Reworking a nanobody interface on a Streptomyces acyl carrier protein

The surface of the target that the binder covers is mostly helical, with short loop stretches at its edge, and it sets valines among acidic and polar side chains. The target is acyl carrier protein from Streptomyces, shown here as a sequence that may be one domain of it, and the binder is a nanobody. Every structure and every effect on binding described below is computed, not measured, so whether any of these designs really binds is unknown.

Target sequence: MSDTTRSADLRDVMGQVLGVDASELADDFGPNQVATWTSLKHLELVVSLEEVYGVSLTQQDVRAMRSVAAVREILAGHGVTA
Starting nanobody sequence: QVQLVESGGGLVQAGDSLRLSCAASGRTISTYHMAWFRQAPGKEREFVAAITRRFGITYYADSVRGRFTISKDNAKNTVNLRMNSLKSEDTAIYYCAAISGPIGNVEVTPDSVDYWGQGTQVTVSS

Predicted structure:
Amino acid sequence: MSDTTRSADLRDVMGQVLGVDASELADDFGPNQVATWTSLKHLELVVSLEEVYGVSLTQQDVRAMRSVAAVREILAGHGVTA
Amino acid sequence: QVQLVESGGGLVQAGDSLRLSCAASGRTISTYHMAWFRQAPGKEREFVAAITRRFGITYYADSVRGRFTISKDNAKNTVNLRMNSLKSEDTAIYYCAAISGPIGNVEVTPDSVDYWGQGTQVTVSS
């Protein structure tokens, strides 16, 4: 009951999906800065974010996930502070 | 339904490492999010670590981050918890858990768990 909301570090989650060390994921980090952020990895990221944070991302959310900062903002819109 | 059996617990010294294993039968672990919880004497059962069903994303309680590693082996139908740099505060009964539904708002609580193992005791002396 208490602590019903707990944030996994977003950079840790994204780094695991993308194969990038979390320390390298600056807020402006996006698909144009790393070859591993392919269309397939984008979908894996969506599924993983939904599973870890318990959210349902819309198609609009998925299209807007173009940086670490954007992902954090989208999650905040779903009530998740990552 | 799935049955979960933990092993690998024991008495160790502070600073030691220990590896817990959770053997699953009846169903494959690939159908569940898997987690470890622990319960110290007089305390409620608390989350330790989880690994997601589809892509194996791991995450940890703050108290164990950097020291513990959860992993799974779908071929052996097992989930493991490698515990390094053990502290007396880690003394607890450790439980394997299977979660068929969504994990929720990041927090994996005991209420989220569909199946529990019997537990294995870990005791860390100084």

Residues are numbered sequentially along each chain, not by an antibody numbering scheme. In the starting model, most contacts come from the nanobody's CDR2. There Arg54 lies against target Val47 and Glu51, Phe55 covers target Glu44 and Val47, and Ile57 nestles among target Val13, Gln16, Val17, Ser48 and Val52. Thr58 hydrogen-bonds to target Gln16 through both its backbone and its side chain, and Tyr59 rests on target Ala8. From CDR1, His33 meets target Glu51. From CDR3, Val106 covers target Ser7, Ala8 and Tyr53, while Gly104 pairs backbone to backbone with target Gly54.

Each design below applies one or two mutations to the running best, which at first is the starting nanobody. A design takes over as the running best only if it is predicted to bind better.

1. The first design combines Ile57 to Thr in CDR2 with Gly104 to Tyr in CDR3. It is strongly disfavored by the calculation, and the starting nanobody remains the running best. Ile57 begins in a largely aliphatic spot on the target, and Gly104 begins with a backbone hydrogen bond to target Gly54. Neither new residue is placed reliably in the model, so the contacts cannot explain the result. Thr is smaller and more polar than Ile, which may suit the valines less well, but the two mutations are not separated.

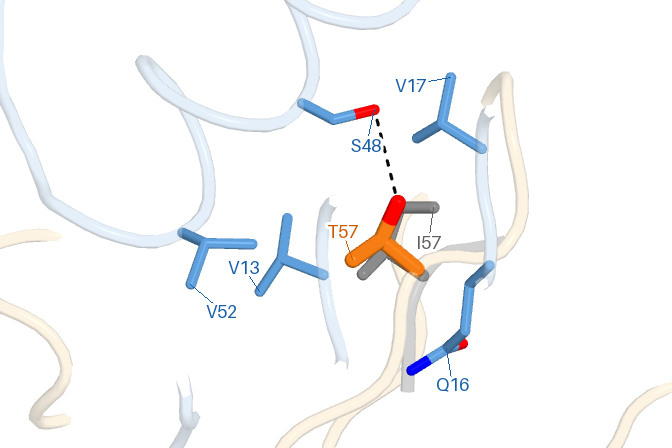
Binder Ile57 to Thr, old side chain gray and new one orange, near target Val13, Gln16, Val17, Ser48 and Val52 in blue. Dashes in these pictures mark polar contacts in a single prediction; some don't hold up in repeat predictions, and the text doesn't count them.

2. The next design carries Phe55 to Met in CDR2 and Glu107 to Lys in CDR3. Together they are predicted to be beneficial, and both are carried forward in a new running best. Phe55 covers target Glu44 and Val47; Met55 keeps these, reaches target Ser48 and Glu51 as well, and adds a backbone hydrogen bond to Glu51. Nearby, binder Thr52 and the backbone of Arg54 also gain hydrogen bonds to Glu51. Residue 107 is peripheral both before and after, moving from slight contact with target Thr4, Thr5 and Arg6 to slight contact with Ser7. The richer contacts around Glu51 probably help, though the credit cannot be divided between the mutations.

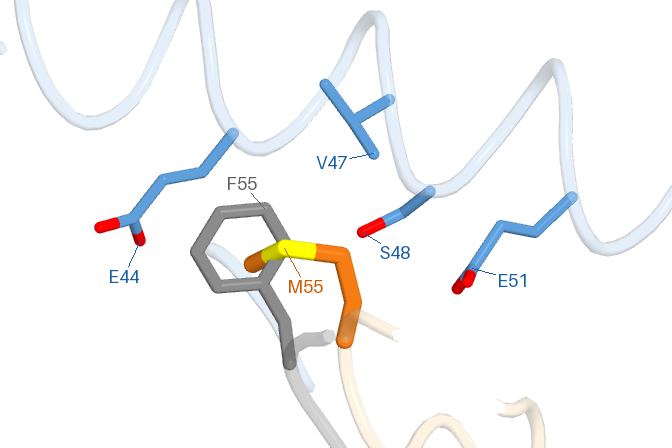
Binder Phe55 to Met, near target Glu44, Val47, Ser48 and Glu51.

3. Here Met55 to Asn in CDR2 is paired with Val106 to Ser in CDR3. The pair is expected to reduce affinity greatly, so the running best is unchanged. Asn55 keeps the backbone hydrogen bond to target Glu51, and its side chain gains hydrogen bonds to Ser48 and to the backbone of Glu44, but Met's broad nonpolar contact is gone. Ser106 loses a backbone hydrogen bond to target Ser7 and only grazes that residue. Binder Asn105 meanwhile gains hydrogen bonds to the backbones of target Tyr53 and Gly79. The new polar contacts apparently do not repay the lost hydrophobic surface, whichever mutation costs more.

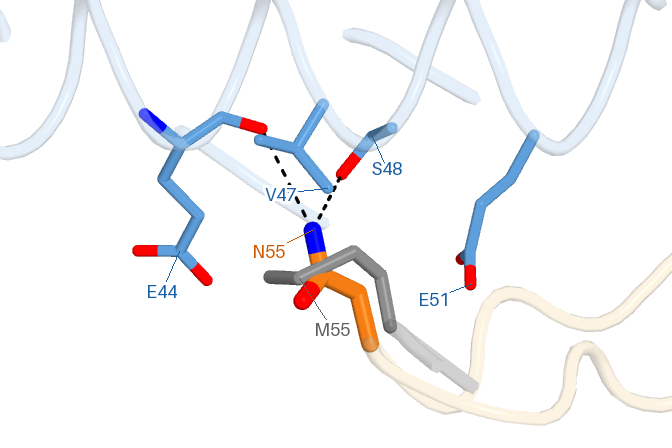
Binder Met55 to Asn, near target Glu44, Val47, Ser48 and Glu51.

4. Gly56 to Leu in CDR2 and Pro102 to Glu in CDR3 make up this design. The calculation disfavors it by a wide margin, and neither mutation is kept. In the running best both positions sit at the margin of the interface, Gly56 lightly touching target Gln16 and Glu51, and Pro102 lightly touching target Gly54. The model does not place either replacement with confidence, so contacts give no explanation. One possibility is crowding, since Leu is far bulkier than Gly, but the effect of Glu102 cannot be ruled out.

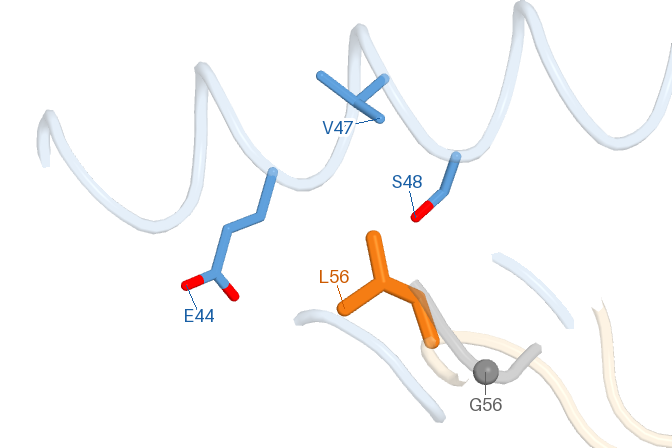
Binder Gly56 to Leu, near target Glu44, Val47 and Ser48.

5. A single mutation, Tyr59 to Gly, removes a large aromatic side chain at the end of CDR2. It is predicted to be neutral, and the running best keeps its Tyr. Tyr59 rests only on target Ala8 at this stage, and Gly59 has no lasting contact with the target. Elsewhere, the backbone of binder Arg53 gains a hydrogen bond to target Glu51, while Arg54 no longer lies against that residue. With so little contact to lose, the small net effect is plausible.

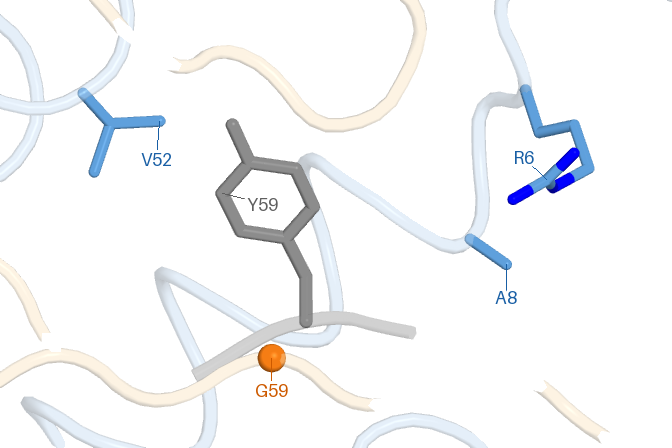
Binder Tyr59 to Gly, near target Arg6, Ala8 and Val52.

6. In CDR3, Asn105 to Leu is tested alone. This mutation is expected to enhance affinity greatly, and it enters the running best. Asn105 lies against target Val80. In the new model the binder shifts, and residue 105 instead forms backbone-to-backbone hydrogen bonds with target Glu51 and Val52. Neighboring Val106 also pairs with the backbone of Val52 and reaches target Tyr53, and binder Arg54 regains contact with Val47, while Met55 gives up its contact with Glu51. Leu's side chain does not make those backbone bonds, but its hydrophobic character may favor the position that allows them.

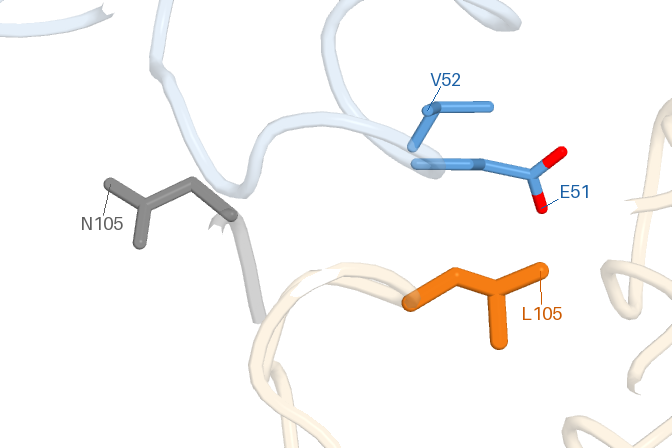
Binder Asn105 to Leu, near target Glu51 and Val52, with the old binder laid onto the new pose.

7. Next door, Val106 to Gln replaces a compact hydrophobic side chain with a longer polar one. It is predicted to be deleterious, and Val106 stays. Val106 covers target Ala8, Val52 and Tyr53 and pairs with the backbone of Val52; Gln106 keeps only the contact with Tyr53. The backbone bond from binder Leu105 to target Glu51 disappears too. A polar side chain is probably a poor substitute for Val on this largely nonpolar patch.

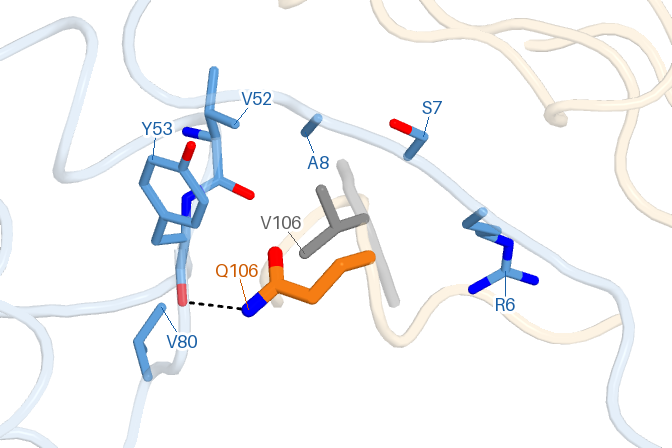
Binder Val106 to Gln, near target Arg6, Ser7, Ala8, Val52, Tyr53 and Val80.

8. Val108 to Ile, further along CDR3, adds just one carbon. Even so, the calculation disfavors the mutation, and it is not adopted. The backbone of Val108 hydrogen-bonds to target Arg6, whereas Ile108 makes no lasting contact with the target. Binder Val106 also loses its hold on target Tyr53. The slightly larger side chain may disturb the loop, which would make this an indirect effect.

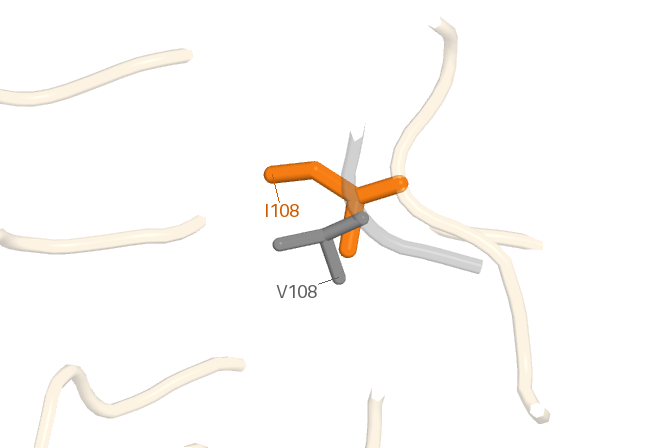
Binder Val108 to Ile, with the old binder laid onto the new pose and no target residue close enough to be drawn.

9. This design joins Arg54 to Ser with Met55 to Phe, side by side in CDR2. The pair is favored by the calculation and becomes part of the running best, returning position 55 to its original Phe. Arg54 lies against target Val47 and Glu51; Ser54 gives up that packing, keeps the backbone hydrogen bond to Glu51 and adds one from its side chain. Phe55 covers target Glu44 and Val47 but loses Met's contact with Ser48 and its backbone bond to Glu51. Binder Ile57 gains target Val17, Tyr59 gains a hydrogen bond to Arg6 and Val106 gains Ser7, while Thr52 loses its hydrogen bond to Glu51. A small hydroxyl side chain plausibly suits acidic Glu51, though neither mutation is isolated.

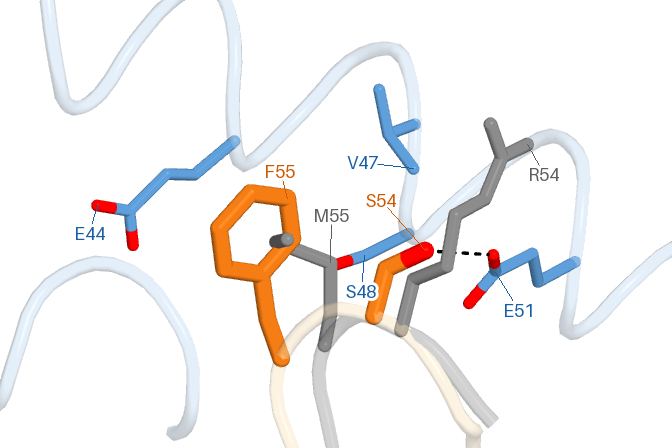
Binder Arg54 to Ser and Met55 to Phe, near target Glu44, Val47, Ser48 and Glu51.

10. Leu105 to Arg puts a long, positively charged side chain into the middle of CDR3. The result is predicted to be strongly deleterious, and Leu105 is retained. In the running best, Leu105 lies against target Val52, and its backbone bonds to Arg6, Glu51 and Val52. Arg105 merely brushes target Gly54, and the whole pose shifts. Contacts from binder Phe47 and Tyr59 to Arg6 and from Val106 to Ser7 are lost, against one gain, Ile57 on Val13. Charge in place of a hydrophobic side chain beside Val52 is a likely cause.

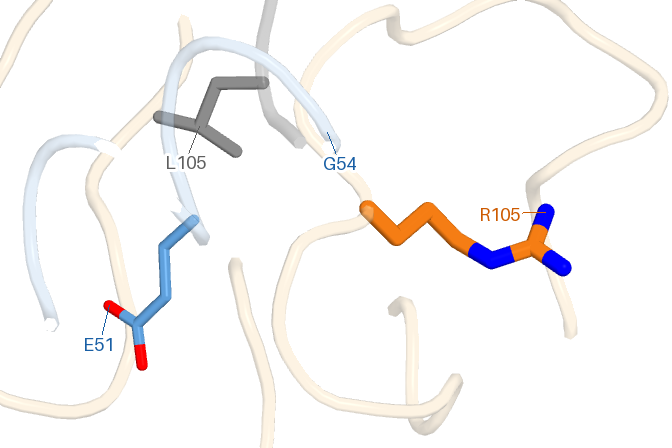
Binder Leu105 to Arg, near target Glu51 and Gly54, with the old binder laid onto the new pose.

11. Two aliphatic residues change to Leu here: Ile57 in CDR2 and Val106 in CDR3. Affinity is expected to fall sharply, and both original residues remain. Leu57 gains target Val13 and Ser48 and keeps Gln16 and Val17, but loses Val52. Leu106 loses more: Val106's packing on Ser7, Ala8, Val52 and Tyr53 and its backbone bonds to Arg6 and Val52 give way to faint contact with Arg6 and Asp9. Since both mutations preserve hydrophobicity, side-chain shape may be what matters, but their shares are unknown.

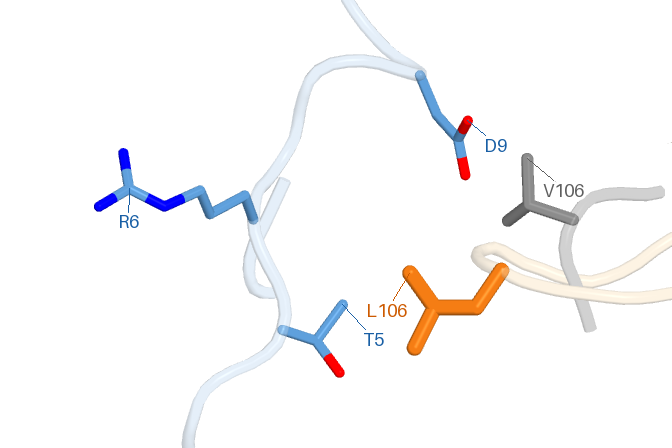
Binder Val106 to Leu, near target Thr5, Arg6 and Asp9, with the old binder laid onto the new pose.

12. Leu105 to Asn restores the starting residue at this position, now in the improved background. The calculation disfavors it, and Leu105 stays in the running best. Asn105 has only loose contact with target Ser7, Val52, Tyr53, Gly54 and Val80, without Leu's backbone bonds to Arg6, Glu51 and Val52. Val106 also loses its backbone bond to Val52, and binder Phe47 and Tyr59 lose Arg6, while Ile57 gains Val13. Polar Asn is probably less at home here than Leu.

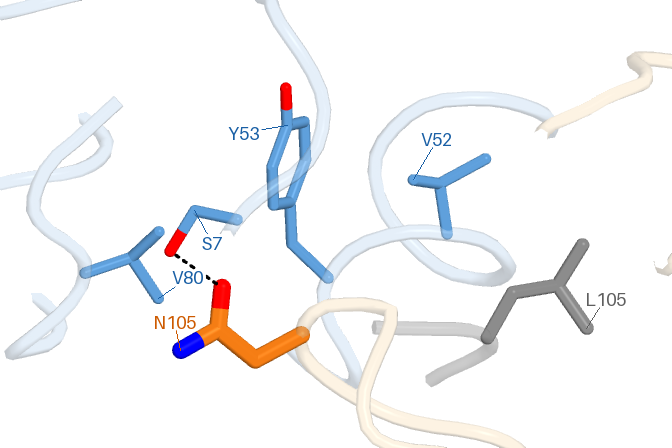
Binder Leu105 to Asn, near target Ser7, Val52, Tyr53 and Val80, with the old binder laid onto the new pose.

13. Phe55 to Tyr in CDR2 is combined with Leu105 to Phe in CDR3. A large loss is predicted, and neither mutation is carried forward. Tyr55 covers the same target residues as Phe55, Glu44 and Val47. Phe105, by contrast, moves onto target Tyr53 and Val80 and gives up Leu105's contacts, as the binder shifts and loses the links from Phe47 and Tyr59 to Arg6 and from Val106 to Ser7. The larger aromatic ring may not fit where Leu does, but a contribution from Tyr55 remains possible.

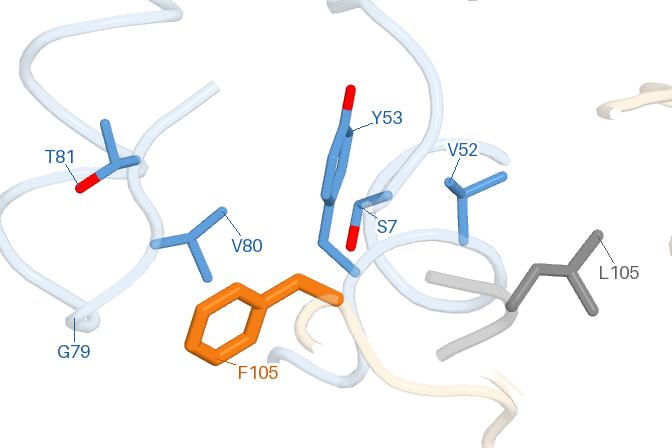
Binder Leu105 to Phe, near target Ser7, Val52, Tyr53, Gly79, Val80 and Thr81, with the old binder laid onto the new pose.

14. Two glycines become leucines, Gly56 in CDR2 and Gly104 in CDR3. The design is strongly disfavored by the calculation, and both glycines stay. It does not lack contacts: Leu56 covers target Glu44 and Val47, and Leu104 reaches Met1, Asp9, Val52 and Tyr53 and pairs with the backbone of Val52. Yet binder Phe55 loses both Glu44 and Val47, Phe47 loses Arg6, and the pose shifts. Bulky Leu56 seems to take over Phe55's place, though Leu104 may do harm as well.

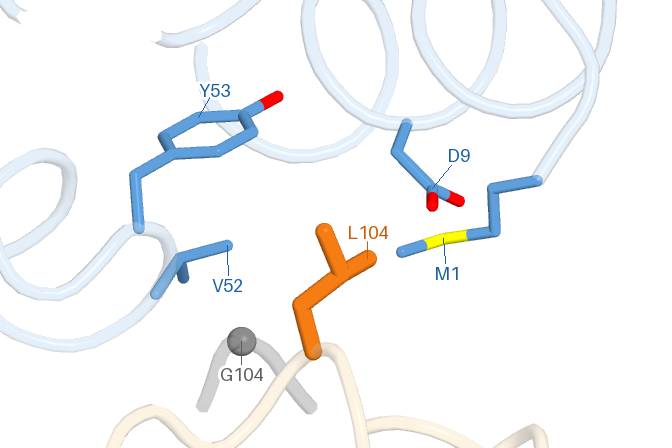
Binder Gly104 to Leu, near target Met1, Asp9, Val52 and Tyr53, with the old binder laid onto the new pose.

15. Ile57 to Tyr in CDR2 comes with Gly104 to Arg in CDR3. Together they are expected to reduce affinity substantially, and the running best does not change. Tyr57 stays on target Gln16 and Val17 and gains a hydrogen bond to Glu44, but loses Val52. Arg104 gains a backbone bond to Val52. The pose shifts, and contacts from binder Phe47 to Arg6 and from Thr52 to Glu51 go, along with a hydrogen bond from Thr58 to Gln16; Tyr59 picks up Val13 and Val52. Tyr is probably too large for the site that Ile fills, but Arg104 clouds the verdict.

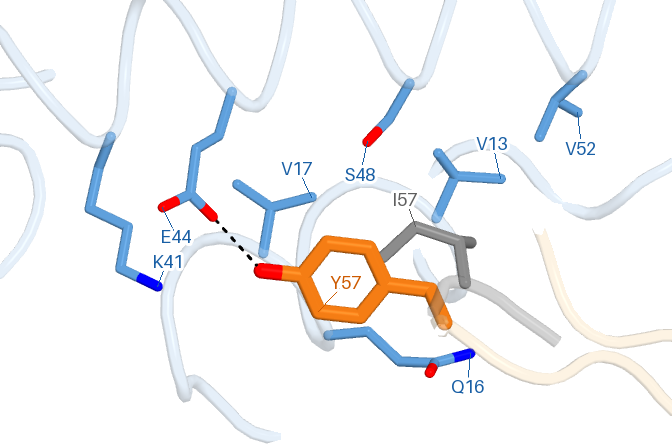
Binder Ile57 to Tyr, near target Val13, Gln16, Val17, Lys41, Glu44, Ser48 and Val52.

16. Both mutations in this design fall in CDR2: Thr52 to Ile and Gly56 to Ala. The combination is predicted to be highly deleterious and is set aside. Thr52 lies against target Glu51, and Gly56 lightly touches Gln16. The model leaves both replacements uncertain, so the contacts do not account for the loss. Ile lacks Thr's hydroxyl, which may matter beside an acidic residue, but Ala56 could be responsible instead.

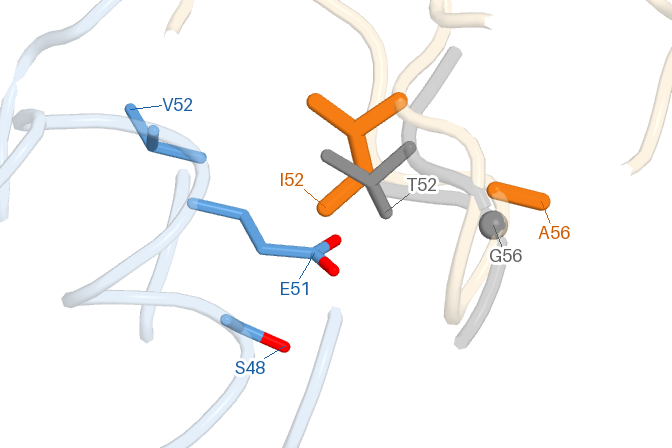
Binder Thr52 to Ile and Gly56 to Ala, near target Ser48, Glu51 and Val52.

17. Thr58 to Asn in CDR2 is paired with Leu105 to Lys in CDR3. The calculation strongly disfavors the pair, and both positions keep their residues. Asn58 retains the backbone hydrogen bond to target Gln16 but not the side-chain one. Lys105 lies against Val80 and bonds to the backbone of His78, far from Leu105's former partners, and the shifted binder again loses Phe47 and Tyr59 on Arg6 and Val106 on Ser7. A charged side chain likely suits Leu105's place poorly, with Asn58 perhaps adding to the damage.

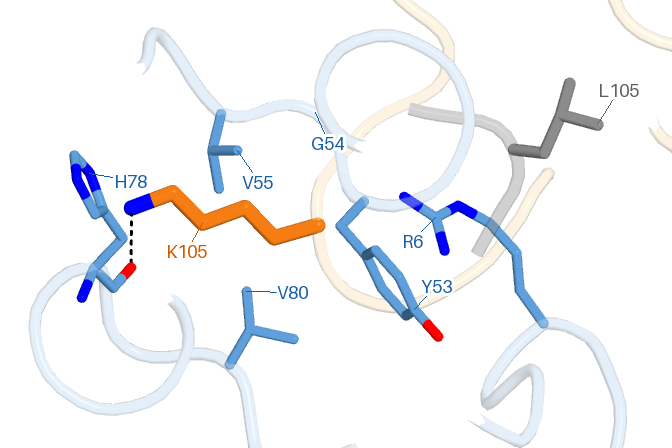
Binder Leu105 to Lys, near target Arg6, Tyr53, Gly54, Val55, His78 and Val80, with the old binder laid onto the new pose.

18. Thr52 to Ser is a small change in CDR2, removing one methyl group. It is predicted to be neutral, so Thr52 remains. Thr52 lies against target Glu51, while Ser52 touches it only lightly. Both side chains carry a hydroxyl, which may be why so little changes.

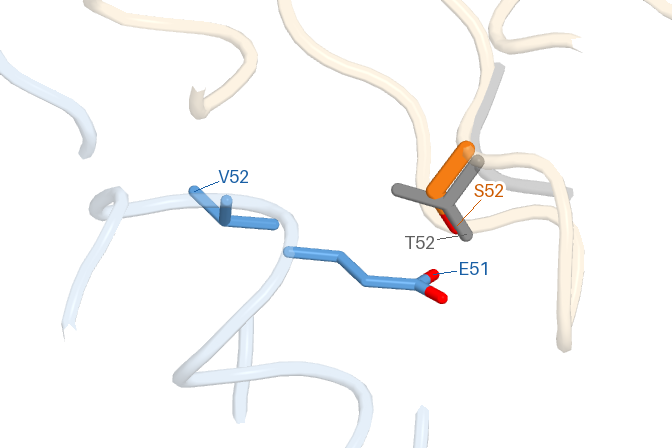
Binder Thr52 to Ser, near target Glu51 and Val52.

19. Phe55 to Trp in CDR2 and Leu105 to Tyr in CDR3 both introduce larger aromatic side chains. A severe loss of affinity is predicted, and neither is accepted. Trp55 still covers target Glu44 and Val47, but Tyr105 has no lasting contact with the target. The pose shifts, with Phe47 and Tyr59 leaving Arg6 and Val106 leaving Ser7. Tyr may be too bulky to replace Leu105, although Trp55 is not cleared of blame.

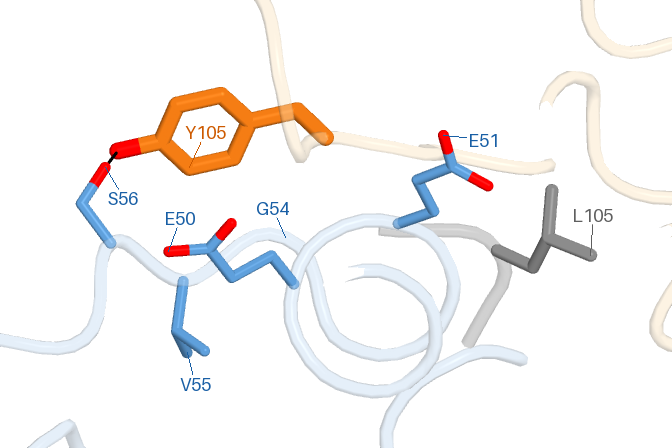
Binder Leu105 to Tyr, near target Glu50, Glu51, Gly54, Val55 and Ser56, with the old binder laid onto the new pose.

The overall best is therefore the design from paragraph 9. It differs from the starting nanobody by Arg54 to Ser, Asn105 to Leu and Glu107 to Lys, and its predicted affinity is far better.

Final nanobody sequence: QVQLVESGGGLVQAGDSLRLSCAASGRTISTYHMAWFRQAPGKEREFVAAITRSFGITYYADSVRGRFTISKDNAKNTVNLRMNSLKSEDTAIYYCAAISGPIGLVKVTPDSVDYWGQGTQVTVSS

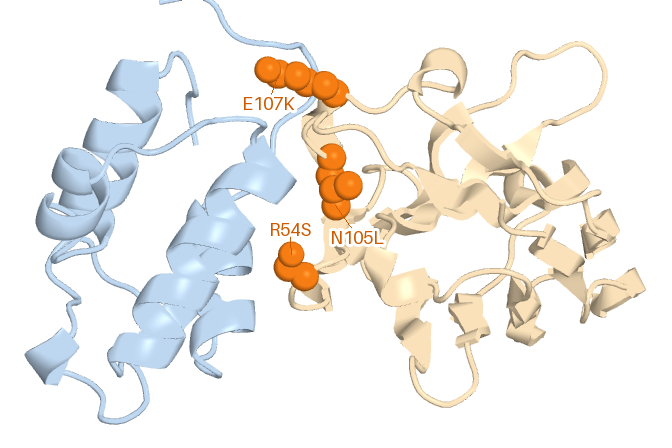
The whole final complex, with the target pale blue, the binder pale orange and the side chains that differ from the start as orange spheres.

What this target wants, so far as the predictions show, is a compact hydrophobic CDR3 beside a closely fitted CDR2. Position 105 gives the clearest lesson. Leu is favored over Asn in both directions of the exchange, and Arg alone is strongly disfavored; Lys, Phe and Tyr also fail, though each has a partner mutation. The predictions favor Val at 106, where Gln alone is worse and Ser and Leu occur in poor pairs, and Val at 108, where even Ile is worse.

In CDR2, Ile57 fits the patch around target Gln16, Val17 and Val52. Thr, Leu and Tyr there all belong to strongly disfavored designs, but never alone. Position 55 wants a large nonpolar side chain over target Glu44 and Val47: Phe and Met both appear in improved designs, Asn looks unsuitable, and Tyr and Trp remain unresolved because residue 105 changes with them. Near target Glu51, small hydroxyl side chains look suitable, with Ser at 54 and either Thr or Ser at 52. Thr58 is worth keeping for its two hydrogen bonds to Gln16, though its only replacement is tested in a pair. Tyr59 is dispensable in an early background, but its removal is untested once it bonds to Arg6.

What to avoid, on these predictions, is charge or aromatic bulk at 105, polar side chains at 106, and added bulk at Gly56 or Gly104, where every replacement tried falls in a strongly disfavored pair. The benefit of Lys107 is uncertain, since it arrives together with Met55.